A nanobody against dynein light chain Tctex-type 1

The site on dynein light chain Tctex-type 1 from Rhodymeniophycidae poses a problem of mixed chemistry. Its helices display greasy side chains among charged and polar ones, so a binder must cover nonpolar surface without stranding groups that need water or a partner. All structures and binding effects described here are computed, not measured.

The target: MATANPNGPDSPTASNKTVPHDSAIDNALLVSHNTLDEDFIKEIVEKAVDDVIQDATYSHDATNVWANKIAELLVRTLVNVDRDNKYIVTSMIVQNLRQGMRSATSCFWNAQTDNGYSLTREKNGMYVITTVFICKA

The starting nanobody: QVQLQESGGGLVQPGGSLRLSCAASGSTSSITNMGWYRQAPGKQRELVAAIILGTLKKYADSVKGRFTISRDNAKNTVYLQMNSLKPEDTAVYYCTADLFDDEEDYWGQGTQVTVSS

Here is the predicted structure of the unmutated complex.
Amino acid sequence: MATANPNGPDSPTASNKTVPHDSAIDNALLVSHNTLDEDFIKEIVEKAVDDVIQDATYSHDATNVWANKIAELLVRTLVNVDRDNKYIVTSMIVQNLRQGMRSATSCFWNAQTDNGYSLTREKNGMYVITTVFICKA
Amino acid sequence: QVQLQESGGGLVQPGGSLRLSCAASGSTSSITNMGWYRQAPGKQRELVAAIILGTLKKYADSVKGRFTISRDNAKNTVYLQMNSLKPEDTAVYYCTADLFDDEEDYWGQGTQVTVSS
């Protein structure tokens, strides 16, 4: 509770000691993190992008529909695999005209239970940028 | 709308095998994910295995290497081959399906699997 100390806020985190691994405490704190890993998220994102876009090229009229389908497909898939989380999925499709683009995200959450993944896929003259946030319910 | 019908449950000895089937009928062309959940008495439902996005397979850690999920797309049927069964596999097994353009979750009625000597 009073672990934050204004007199020396960072000194106890020095990493010169071997971390004692009390496995009972670590297991209790980390159980929810092991359900959906980054490799699985990458796999389903790549599959969903391929299924929706296939071999199409950028279309001003169609890309909004594709972005919606990718996000919806991913949310439904994630819920099917693990119903104990909240999910936020965004999908952005950008025509590659060699223009610049910047994007930033900030989160206030529980870093021990909540995760975010951002994957960029270049396909058919487009960048498809998919972000998946997984937060413990 | 889809309807799901499970079959193949029963009583089996530890170490034995069962094969569950789940046949989907109705508006099946929109199915994106199908799979199996199970619920033991006093416990929450848990994922057992699923085929997602048409081809990707996901298994619970507790069943990897023992259970195999497969799908016959022509029959809209998903199978769960359960080998090396243990007493802790005793549960009601539910087939589930997700459709791309329908918010409703579809569940079968369940089939009992009991592993006991």

Residues are numbered sequentially along each chain, without an antibody numbering scheme. Each variant is made from and compared with the parent, the best design up to that point.

1. Together, leucine 53 to glutamine and aspartate 98 to histidine are predicted to impair binding severely. In the parent, Leu53 of CDR2 lies against the target's Ile44, Lys47 and Leu73, while Asp98 of CDR3 forms a salt bridge with its Arg76 and a hydrogen bond to its Asn80. The variant has no reliable pose, and either added polarity at 53 or lost charge at 98 could be responsible.

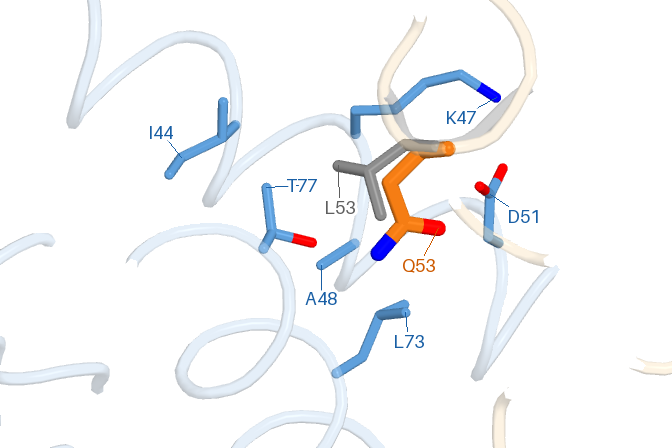
Leucine 53 to glutamine, overlaid on the parent's pose near target Ile44, Lys47 and Leu73, with the old side chain gray, the new one orange and the target blue. The close-ups each come from a single predicted structure, whose polar contacts are dashed; only those that persist from model to model count as bonds in the text.

2. The variant with leucine 53 to lysine and phenylalanine 100 to tryptophan is predicted to bind far less tightly, and cannot be placed with confidence. Lysine would bring positive charge near the target's Lys47, and tryptophan might crowd the target's Lys69 and Leu73, where Phe100 of CDR3 rests. Their effects cannot be separated.

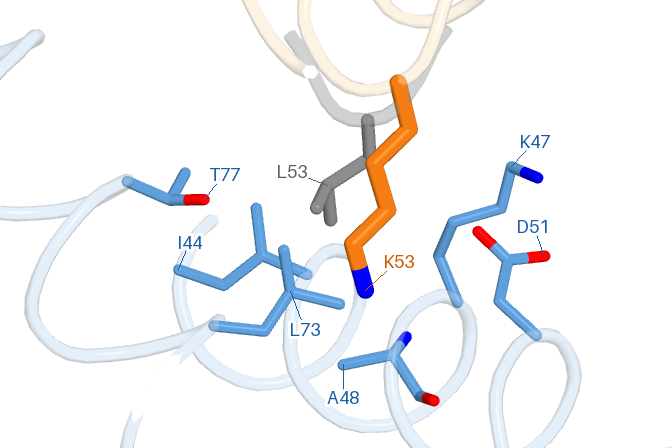
Leucine 53 to lysine, overlaid on the parent's pose near target Ile44, Lys47 and Leu73.

3. Once leucine 56 to histidine and aspartate 98 to glutamate are made, the modelled interaction is badly undermined. Leu56 of CDR2 covers the target's Glu43, Ile44 and Lys47, and histidine is a more polar cover. Glutamate keeps its charge, but its extra methylene may misalign it with the target's Arg76 and Asn80. Without a dependable pose, both explanations remain conjecture.

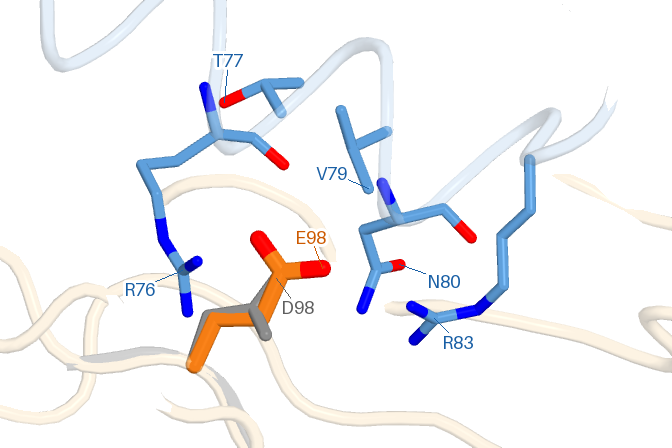
Aspartate 98 to glutamate, overlaid on the parent's pose near target Arg76 and Asn80.

4. Threonine 55 to valine is predicted to impair binding greatly, leaving the pose uncertain. Thr55 of CDR2 only grazes the target's Lys47, so the contacts do not explain the loss. Valine has nearly the same shape, which suggests that the hydroxyl matters, perhaps to the loop's conformation or hydration.

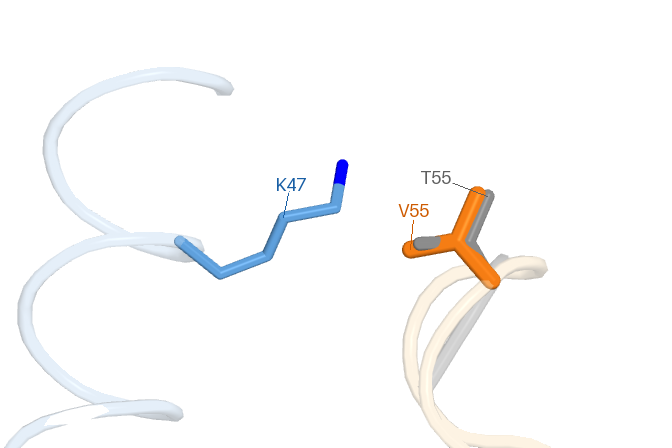
Threonine 55 to valine, overlaid on the parent's pose beside target Lys47.

5. With alanine 50 to histidine and aspartate 105 to tyrosine, the complex is expected to be much weaker, and no convincing pose emerges. Ala50 of CDR2 just reaches the target's Asn80, where a ring may not fit. Asp105 of CDR3 forms salt bridges with the target's Arg76 and Arg83, which neutral tyrosine cannot replace.

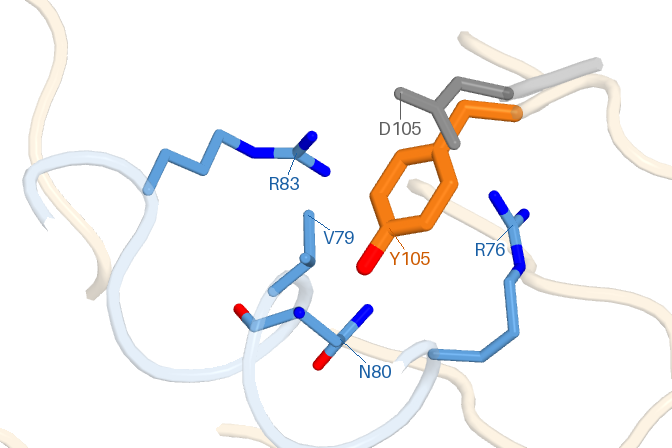
Aspartate 105 to tyrosine, overlaid on the parent's pose near target Arg76 and Arg83.

6. After leucine 53 to phenylalanine and aspartate 105 to glycine, the predicted interaction is weakened. The pose is again unreliable. Phenylalanine stays hydrophobic but may be the wrong shape for the space between the target's Ile44 and Leu73, while glycine gives up the pairing with the target's arginines.

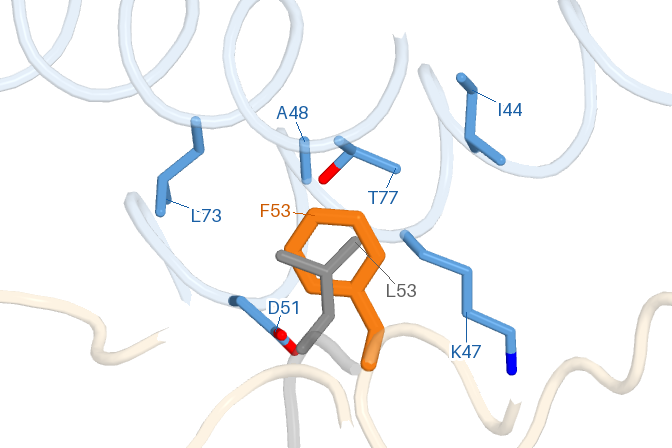
Leucine 53 to phenylalanine near target Ile44, Lys47 and Leu73.

7. Isoleucine 52 to alanine is predicted to impair binding severely. Ile52 of CDR2 nestles against the target's Phe40, Thr77 and Val81. Although the variant yields no trustworthy pose, this lone substitution suggests that a methyl group is too small to fill the patch.

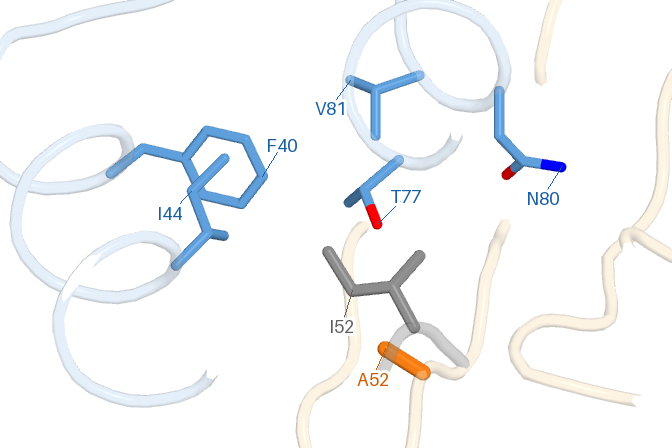
Isoleucine 52 to alanine, overlaid on the parent's pose near target Phe40, Thr77 and Val81.

8. The leucine 56 to isoleucine variant is predicted to bind more tightly, and becomes the parent. Ile56 meets the same target residues, Glu43, Ile44 and Lys47, but the binder's Leu53 now reaches the target's Ala48, and its Thr55 settles against Lys47. Moving the branch closer to the backbone may seat the whole loop better.

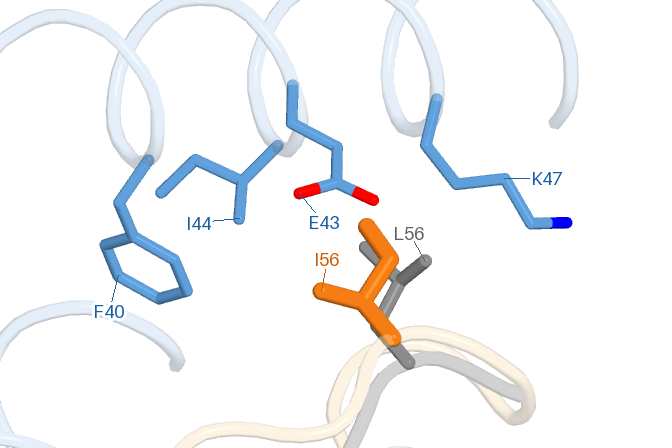
Leucine 56 to isoleucine beside target Phe40, Glu43, Ile44 and Lys47.

9. Once leucine 53 to valine is made, the computed interaction is greatly undermined, and the pose becomes doubtful. Leu53 spans the target's Ile44, Lys47, Ala48 and Leu73. Valine is also nonpolar, but shorter and differently branched, so the position appears to demand a particular shape as well as hydrophobicity.

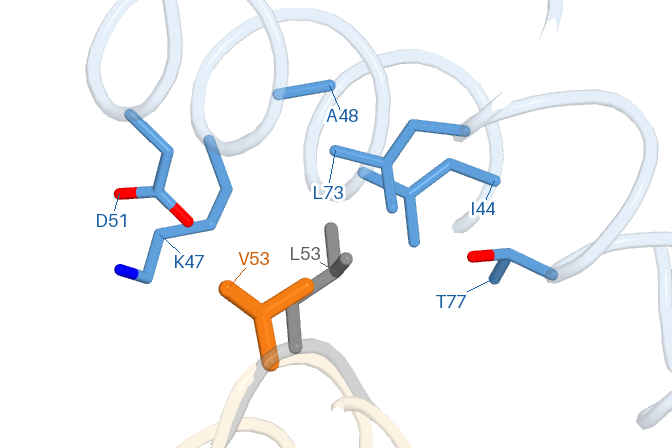
Leucine 53 to valine, overlaid on the parent's pose near target Ile44, Lys47, Ala48 and Leu73.

10. Threonine 55 to proline is predicted to impair binding sharply, with no credible pose. Thr55 leans on the target's Lys47 in this parent. Proline, like valine, lacks the hydroxyl, and it also restricts the backbone, which may distort CDR2.

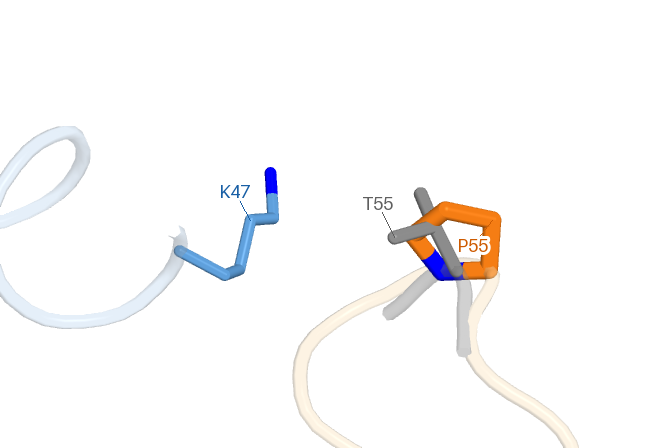
Threonine 55 to proline beside target Lys47.

11. The threonine 96 to leucine variant is expected to bind about as tightly as the parent. At the base of CDR3, leucine turns a glancing contact with the target's Asn80 into a fuller one, and the binder's Phe100 gains the target's Glu72. Covering these polar residues apparently earns little, and the substitution is not kept.

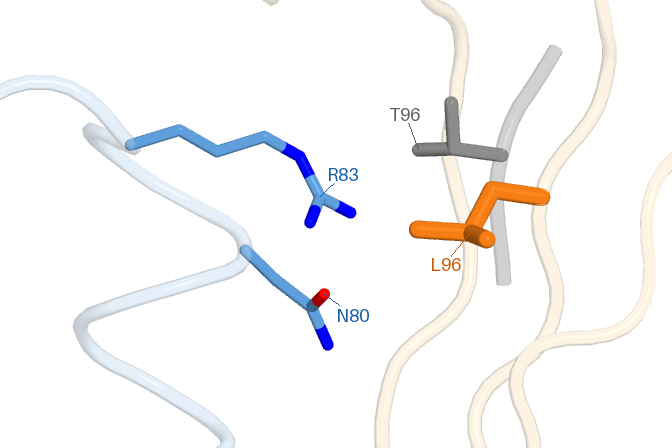
Threonine 96 to leucine near target Asn80 and Arg83.

12. With leucine 99 to isoleucine, the predicted interaction is essentially preserved. Either CDR3 residue only brushes the target's Arg76, so branching probably matters little here. The binder's Phe100 again gains the target's Glu72 without evident benefit, and the parent stands.

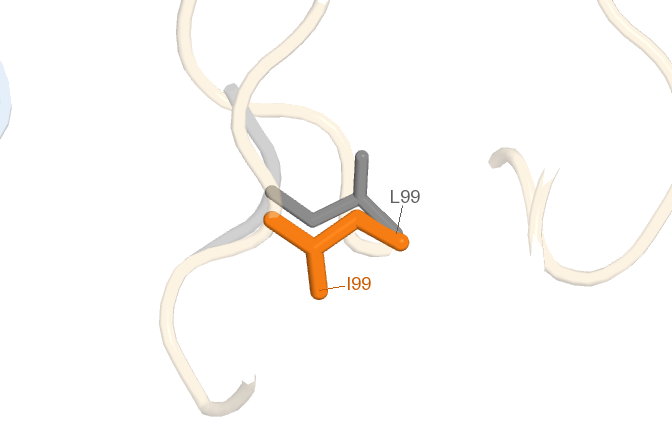
Leucine 99 to isoleucine, with no target residue near enough to be drawn.

13. Together, asparagine 33 to phenylalanine and lysine 58 to tyrosine improve predicted binding, and both are carried forward. In CDR1, position 33 trades a hydrogen bond to the target's Thr77 for contact with its Asn80. In CDR2, position 58 gives up a hydrogen bond to the backbone of the target's Thr35, stays on its Phe40 and adds its Val81. The binder's Phe100 gains the target's Glu72, while its Ile52 loses Thr77 and Val81 and its Leu53 loses Ile44. The rings' broad surfaces may outweigh these losses, though neither can be credited alone.

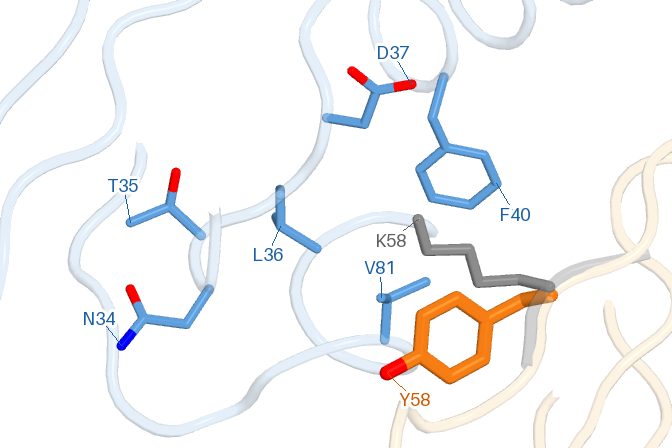
Lysine 58 to tyrosine near target Thr35, Phe40 and Val81.

14. The variant with threonine 32 to isoleucine and isoleucine 52 to leucine is predicted to bind more tightly, and becomes the parent. Ile32 of CDR1 keeps the contact with the target's Leu73 but offers it a wholly nonpolar partner. Leu52 leaves the target's Phe40 for its Ile44, Thr77 and Val81, covering surface exposed in the previous step. Either or both may supply the gain.

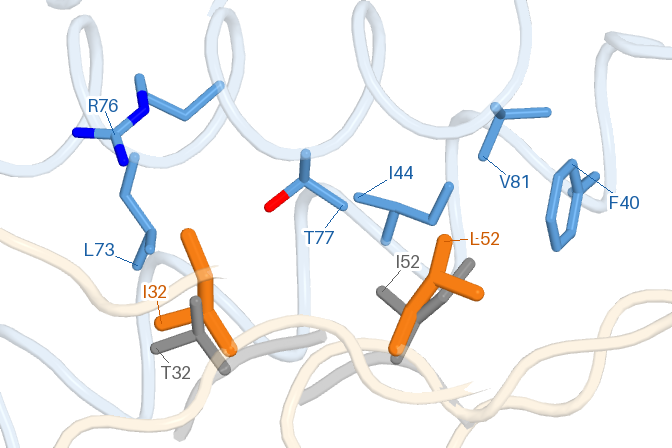
Isoleucine 52 to leucine and threonine 32 to isoleucine near target Ile44, Leu73, Thr77 and Val81.

15. Once leucine 53 to valine and tyrosine 58 to phenylalanine are made, the modelled interaction is severely undermined. The binder shifts: Phe58 spreads onto the target's His33 through Leu36, and the binder's Lys57 and Tyr59 form backbone hydrogen bonds with that His33. Meanwhile Val53 keeps the target's Lys47 but loses Ala48 and Leu73, and the binder's Leu52 and Ile56 lose Ile44 and Lys47, respectively. New loop contacts apparently fail to replace the grip on the helices. Valine, already harmful alone in variant 9, is the likelier cause.

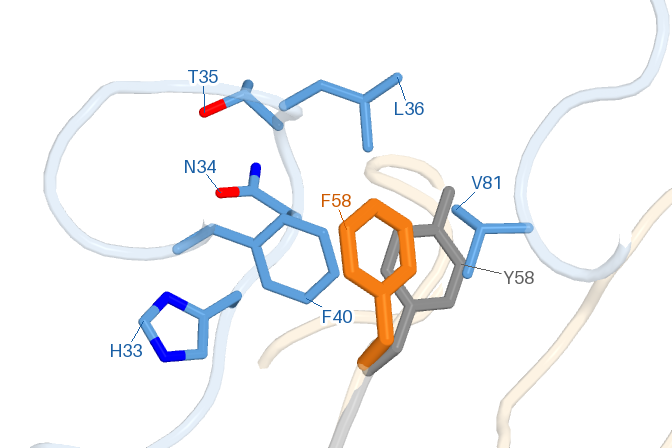
Tyrosine 58 to phenylalanine, with the parent overlaid on the new pose, near target His33, Thr35, Phe40 and Val81.

16. Threonine 55 to aspartate with phenylalanine 100 to lysine is predicted to impair binding. Asp55 touches the target's Lys47 without forming a salt bridge. Lys100 makes a backbone hydrogen bond to the target's Arg76 but abandons the ring's contacts with Lys69, Glu72 and Leu73, a plausible cost. The binder's Tyr58 also loses the target's Val81, and new contacts from its Ile32 and Phe33 do not compensate.

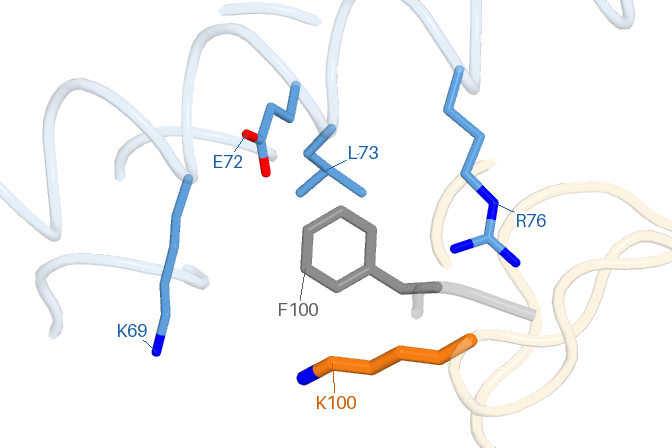
Phenylalanine 100 to lysine near target Lys69, Glu72, Leu73 and Arg76.

17. The variant with leucine 53 to isoleucine and leucine 99 to serine is expected to bind less tightly. Ile53 keeps the target's Lys47 but exchanges Ala48 and Leu73 for Ile44 and Thr77, while the binder's Leu52 loses Ile44 and its Ile56 loses Phe40. Ser99 retains the parent's backbone hydrogen bond to the target's Arg76. The disturbed packing points toward position 53, although serine may contribute.

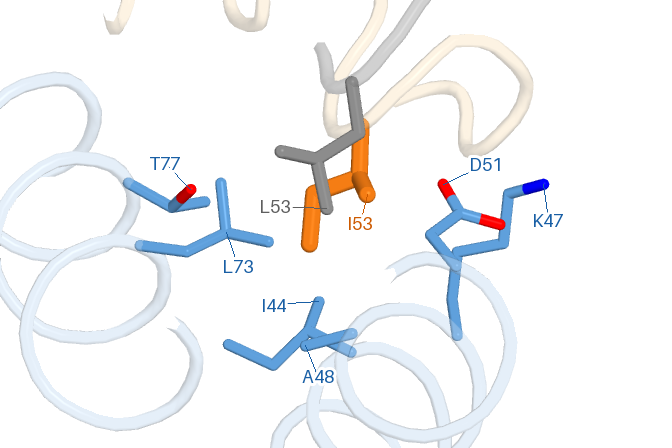
Leucine 53 to isoleucine near target Ile44, Lys47, Ala48, Leu73 and Thr77.

The best design is variant 14, which carries Ile32, Phe33, Leu52, Ile56 and Tyr58. It is predicted to bind far better than the starting nanobody, through a confidently modelled interface.

Its sequence: QVQLQESGGGLVQPGGSLRLSCAASGSTSSIIFMGWYRQAPGKQRELVAAILLGTIKYYADSVKGRFTISRDNAKNTVYLQMNSLKPEDTAVYYCTADLFDDEEDYWGQGTQVTVSS

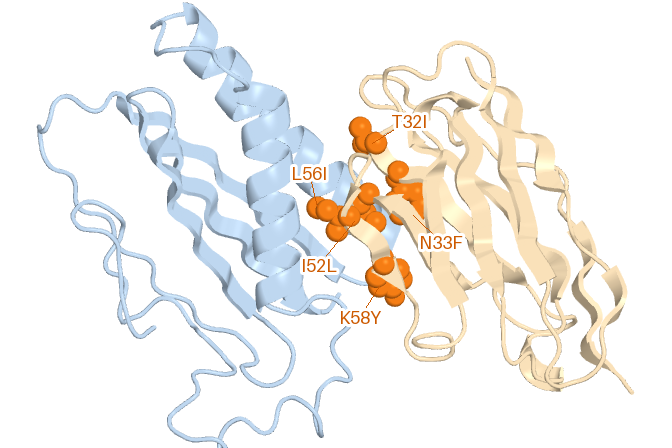
The final complex, with the target pale blue, the binder pale orange and the substituted side chains as orange spheres.

The predictions favor a closely fitted hydrophobic CDR2 against this target. Position 52 wants a large aliphatic side chain for the target's Ile44, Thr77 and Val81, position 53 leucine for Lys47, Ala48 and Leu73, and position 56 isoleucine for Phe40, Glu43, Ile44 and Lys47. Threonine is preferred at 55. Around this core, the favored design sets the binder's Ile32 and Phe100 against the target's Leu73, Phe33 against Asn80, and Tyr58 against Phe40 and Val81.

The polar anchor is the binder's Asp98, paired with the target's Arg76 and Asn80 and supported by CDR3 backbone hydrogen bonds to that arginine. Asp105 is also best retained, although its initial salt bridges are not among the final contacts. The clearest things to avoid are shrinking 52 or 53 and placing valine or proline at 55. Other replacements of Leu53, and those of Asp98, Phe100 and Asp105, are disfavored only on the evidence of paired substitutions. Leucine at 96 and isoleucine at 99 are tolerated but bring no predicted gain.